Engineer: The target is the YciL protein from Parvibaculaceae, possibly one domain of it: MTQTNRLWIVLGTDYPDNLEKRMAARAAHFAYWESQKDADGKAIMQMGGPVTDEAGERMIGSMFLLRLPTLAQAQALLAEDPYVTQGVFETYEIRPWKWLVGTPETI

The starting minibinder is: MLRRIYSALRLIFSFPIGRFARLDAEEDGDDLIFTLTVLRSAVSPGQQRAIRIAAANSAEYYREKYGSRVRVDVRFVD

In silico complex, binder last:
């Protein structure tokens, strides 16, 4: 049984002044996505990191990229993300995306 | 197990304080001890509280997940 993977960009937006709640859930959030593998044992999460204010000083959300066949699968996995279940994200959206350019320089 | 948890903690604390913090790890018998040393002048009181919360919750999470005695100690230095 084979399904063609696509990429889904996720953009989560935190509640205002949400640092303590985000930090409280962060270990579980990282572990959750680290554990999400496809049938071949390959990672579902391809990249991710916090969205910041303009100055780059405060975390105000998250952006990450999921490799999955369908939107429904992306929605189902995201619903169980500790940032969702513990109320870190106020809202989030999922959009299909195509990787065209880029490997990030050293961060 | 020590290296896996170390890597996760480095990510957890890489922002906002990354370059203003150092994470050290050691084994002491069955204990896995991680010490996060943070430059006090680089963080606000609210950030200090958030860092302490993250350290405590991370230690609890890894104790539950792996059955190991994990400590995450935070030190603020001048």

Analyst: All structures and outcomes here are a model's predictions, plausible but unverified by measurement.

Engineer: Hypothetically, would the binder swaps G46->E and Y62->I make binding worse or better?

Analyst: Better, by prediction, so this becomes the baseline. G46 only grazes target E20, whereas the longer glutamate reaches target L19. Position 62 loses its faint touch on target A27. The swaps come together, so neither gets sole credit.

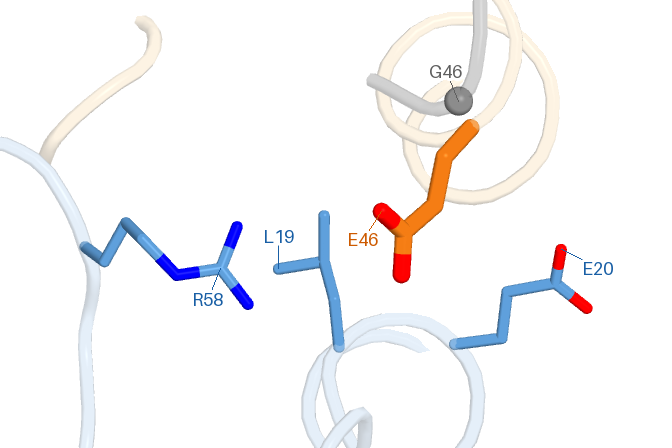
G46->E near target L19, E20 and R58, with the old side chain gray, the new one orange and target residues blue. Only one of the repeated predictions is pictured each time, with dashes for its possible hydrogen bonds; the text goes by what most predictions agree on, which may be fewer bonds.

Engineer: Is A50->L favourable for binding?

Analyst: No, it is predicted to be unfavourable. Leucine meets the same target residues as alanine, L19, E20 and M23, but binder N57 loses its hydrogen bond to the target's A24 backbone, and E46 leaves target L19. The extra bulk may shift the binder's second helix.

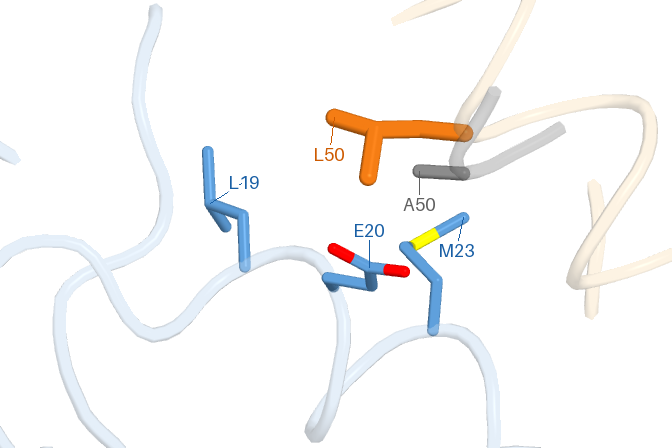
A50->L beside target L19, E20 and M23.

Engineer: Should A50->L, N57->G and Y61->A go into affinity maturation together?

Analyst: Yes, predicted binding improves greatly, making this the baseline. L50 keeps the same neighbours, G57 gives up the hydrogen bond, and position 61 moves from target A31 to A27 and A28. Binder I53 also gains target M23. Since leucine alone does worse, trimming 57 and 61 plausibly lets the helix settle against the target's alanine-rich face.

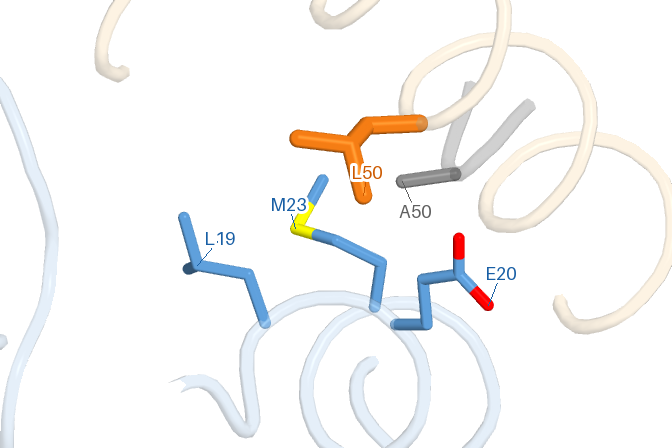
A50->L with target L19, E20 and M23.

Engineer: Would F15->Q, P16->L and A54->G help or hurt?

Analyst: They hurt in the model. The ring of binder F15 lies against target P50, T52 and M59, while polar glutamine just brushes M59. Position 16 loses a marginal contact with target E57, and glycine removes the methyl resting on target M23. Any of these could contribute.

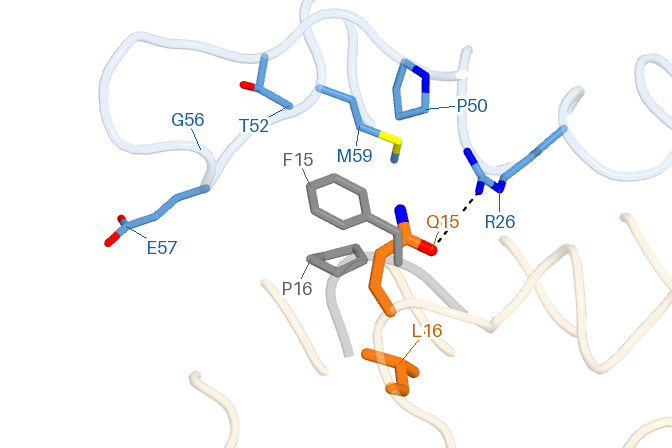
F15->Q and P16->L near target R26, P50, T52, G56, E57 and M59.

Engineer: Is S58->Q a favourable change?

Analyst: No, the prediction is far worse. Serine sits at the edge of contact with target A27, and with glutamine the model cannot place the binder reliably. There may be no room for a longer side chain.

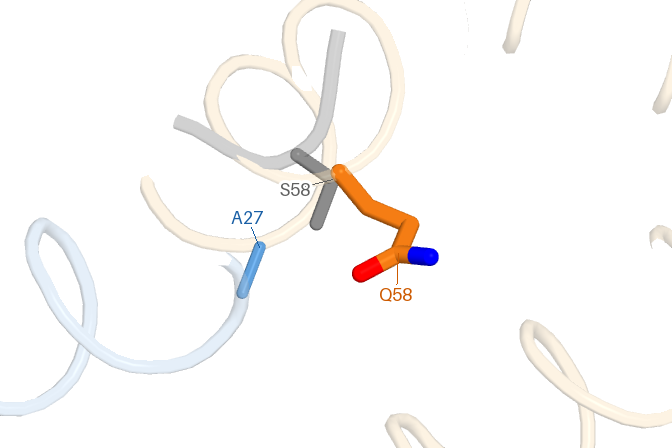
S58->Q beside target A27.

Engineer: Does A8->M belong in the maturation round?

Analyst: Yes, it raises predicted binding and joins the baseline. Alanine, in the binder's first helix, makes no lasting contact. Methionine reaches target F30 and A31, probably burying more nonpolar surface, and binder K65 now meets A31 too.

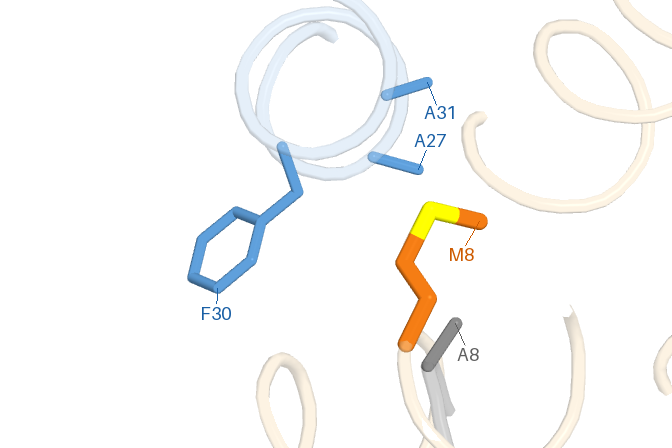
A8->M near target A27, F30 and A31.

Engineer: Would L11->E with L50->K be worse or better?

Analyst: Far worse, by prediction, with no dependable binding arrangement. Binder L11 covers target F30, and L50 lies against target L19, E20 and M23. Charges probably suit these largely nonpolar patches poorly, though the two effects can't be separated.

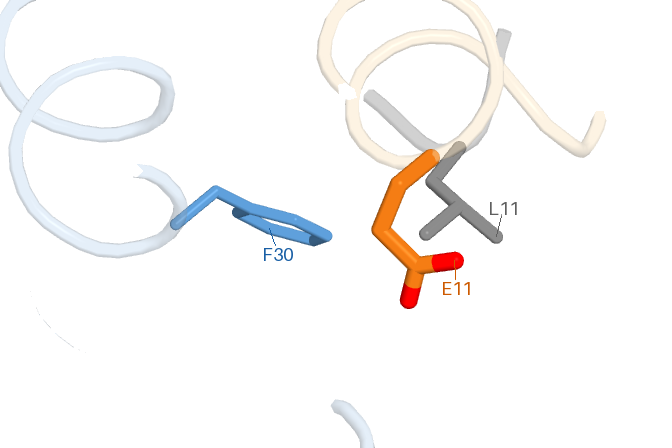
L11->E beside target F30, with the variant laid onto the earlier design's pose.

Engineer: Does F15->L favour binding?

Analyst: No, modelled binding falls. Leucine loses the contacts with target P50, T52 and M59, along with the backbone hydrogen bond to target R26. Being hydrophobic seems insufficient here, and the loop likely needs the ring's reach.

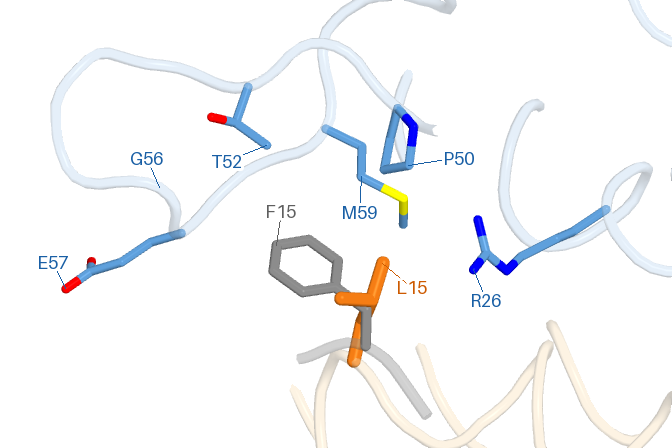
F15->L near target R26, P50, T52, G56, E57 and M59.

Engineer: Should P16->V and R49->E go forward?

Analyst: No, they are expected to undermine binding. Reversing the charge at 49 removes the salt bridge to target E20. Valine makes no stable contact, and neighbouring F15 slips from target P50 and T52 toward M23. Either the charge or the disturbed loop could be responsible.

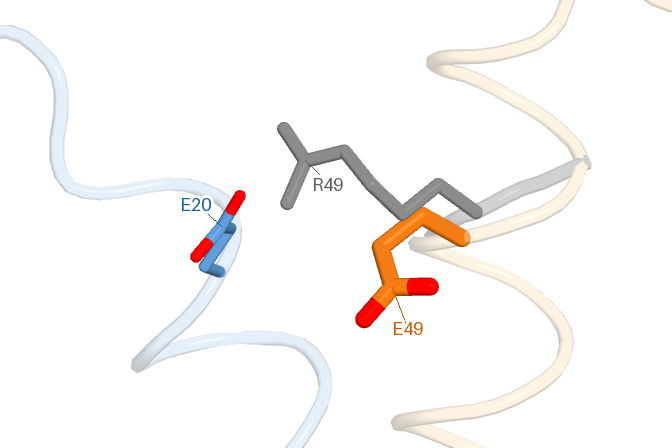
R49->E beside target E20.

Engineer: Hypothetically, would A61->L weaken or strengthen binding?

Analyst: Weaken it, the model suggests. Leucine keeps target A27 and A28 and adds A31, but binder M8 loses target F30 and A31, and K65 loses A31. The larger residue appears to displace useful neighbours.

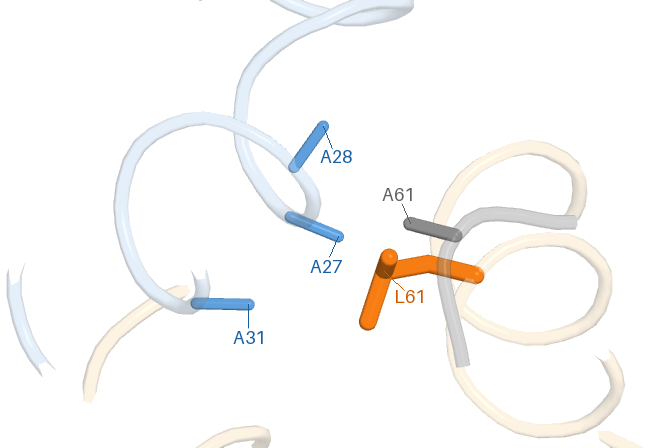
A61->L against target A27, A28 and A31.

Engineer: Is I53->E favourable?

Analyst: No, it is predicted to be strongly unfavourable. Isoleucine nestles against target E20, M23 and A24. Glutamate gives that up and puts a negative charge near E20, likely causing repulsion. A new hydrogen bond from binder Y66 to target E34 doesn't compensate.

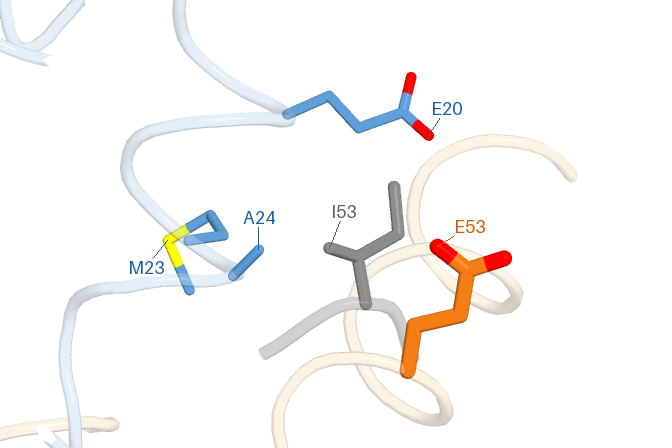
I53->E near target E20, M23 and A24.

Engineer: Should the round include A61->F, K65->H and Y66->N?

Analyst: No, computed binding drops. Phenylalanine adds target A31 to the contacts at 61, but position 65 loses that residue and 66 loses its light touch on target E34. This fits crowding at 61, without isolating it.

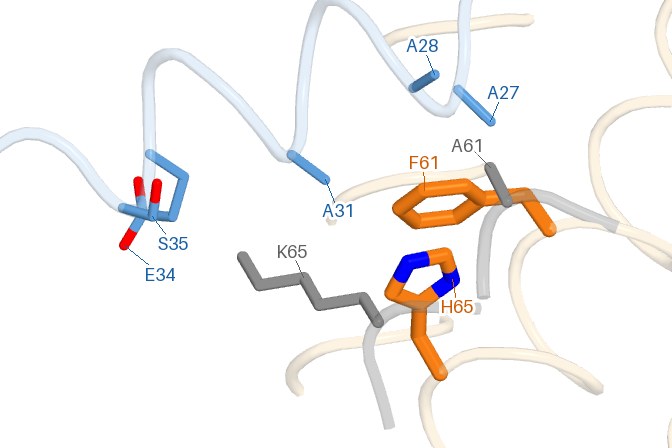
A61->F and K65->H near target A27, A28, A31, E34 and S35.

Engineer: Would I12->L make binding worse or better?

Analyst: Neither, by prediction, so I12 stays. Both side chains rest on target R26, A27 and F30, and the backbone hydrogen bond to R26 survives. The site seems to accept either shape.

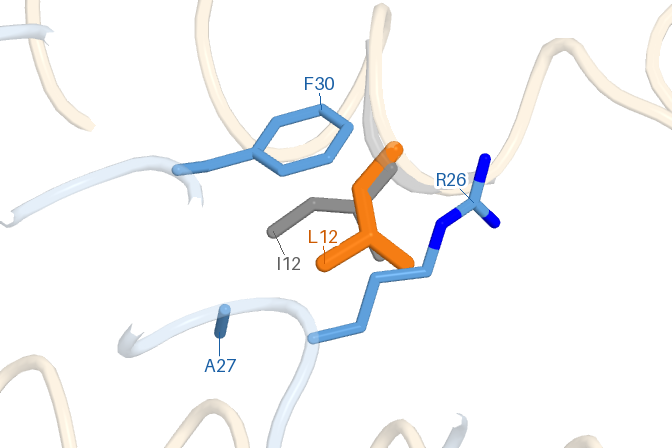
I12->L against target R26, A27 and F30.

Engineer: Is I62->F a favourable swap?

Analyst: Yes, favourable in the model, and it enters the baseline. Isoleucine makes no consistent contact, while phenylalanine reaches target A27 and A31, whose small side chains plausibly leave room for a flat ring. Binder R4 and M8 also gain target E34, although F15 loses its hydrogen bond to target R26.

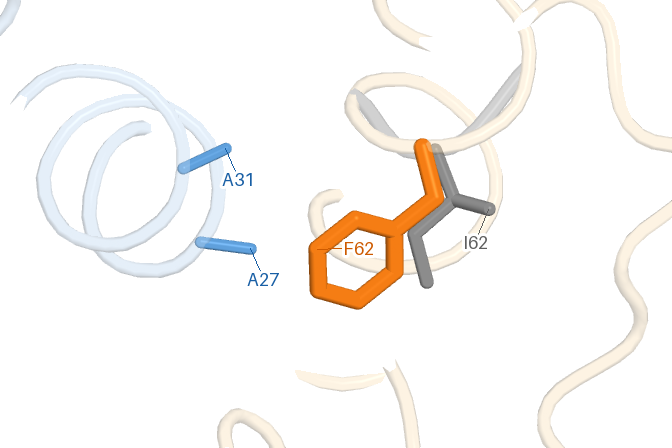
I62->F beside target A27 and A31.

Engineer: Should M8->I, L11->M and R49->M go into maturation?

Analyst: No, they lower predicted binding. The shorter I8 keeps target F30 and A31 but misses E34. M11 still covers F30, and M49 touches target E20 but cannot form a salt bridge. The lost reach and charge are both plausible causes.

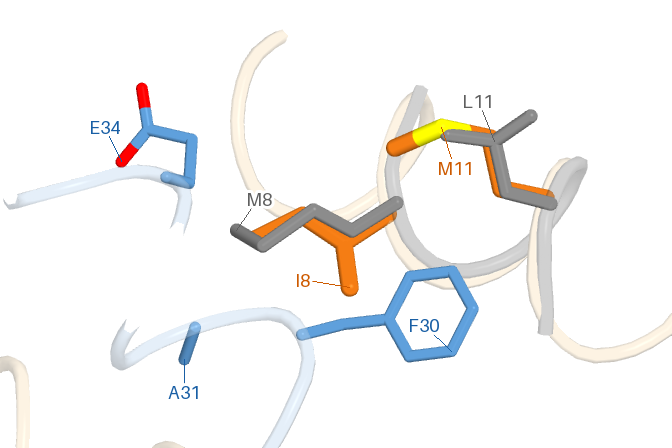
M8->I and L11->M near target F30, A31 and E34.

Engineer: Would I12->L, L50->V and I53->L help or hurt?

Analyst: They hurt considerably in the prediction. L12 keeps its contacts, but V50 loses target E20, and L53 merely skims target M23. Binder E46 also loses a salt bridge to target R58. Because I12->L alone is neutral on the previous baseline, poorer fit at 50 and 53 is the likelier explanation.

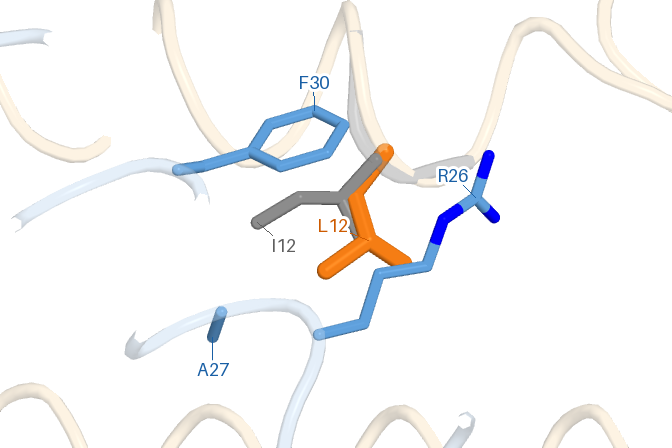
I12->L beside target R26, A27 and F30.

Engineer: Is L11->I favourable?

Analyst: It is predicted to be neutral, so L11 stays. Isoleucine covers target F30 as leucine does, and binder R4 packing less against target E34 carries no evident cost.

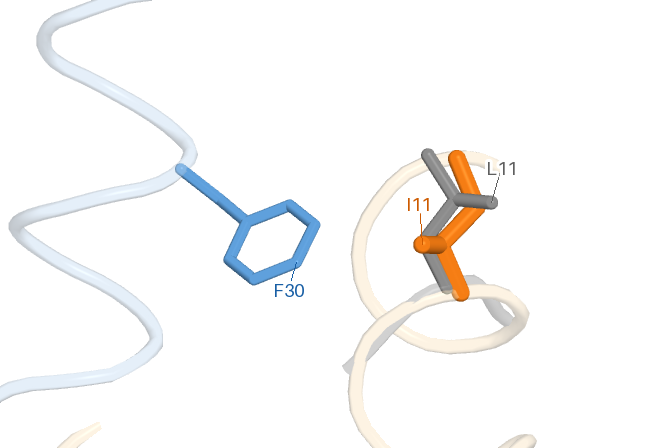
L11->I against target F30.

Engineer: Which design comes out best overall?

Analyst: The one carrying A8->M, G46->E, A50->L, N57->G, Y61->A and Y62->F, the last by way of isoleucine. It is predicted to bind far better than the start, with a confidently modelled interface: MLRRIYSMLRLIFSFPIGRFARLDAEEDGDDLIFTLTVLRSAVSPEQQRLIRIAAAGSAEAFREKYGSRVRVDVRFVD

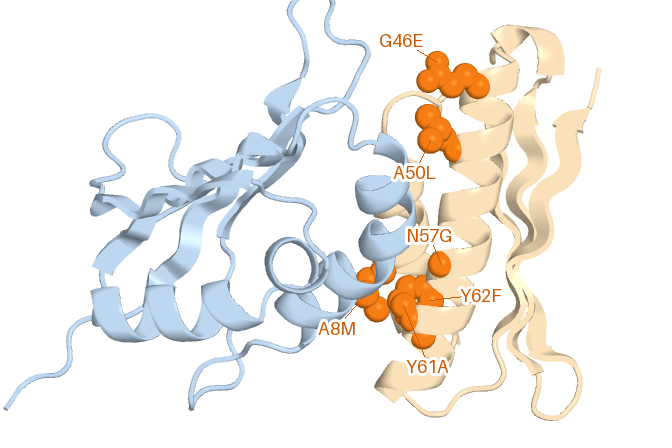
The final complex, with the target pale blue, the binder pale orange and side chains that differ from the start as orange spheres.

Engineer: What does this target want from a binder?

Analyst: The predictions favour well-fitted nonpolar side chains along the target's helical face. Around target F30, that means a long methionine at binder position 8 and leucine or isoleucine at 11 and 12. Binder L50, I53 and A54 cover the patch around target M23. Aromatic rings suit position 15, against target P50, T52 and M59, and position 62, against target A27 and A31. Small residues are favoured at 57, 58 and 61, and L50 pays off only in the design with 57 and 61 trimmed.

Around this core, the model pairs binder R4 with target E34, R49 with target E20 and E46 with target R58, while K65 hydrogen-bonds to target S35, though none of these is tested alone. The predictions argue against charge on the nonpolar patches, acidic residues near target E20, extra bulk at 58 or 61, and losing the ring at 15.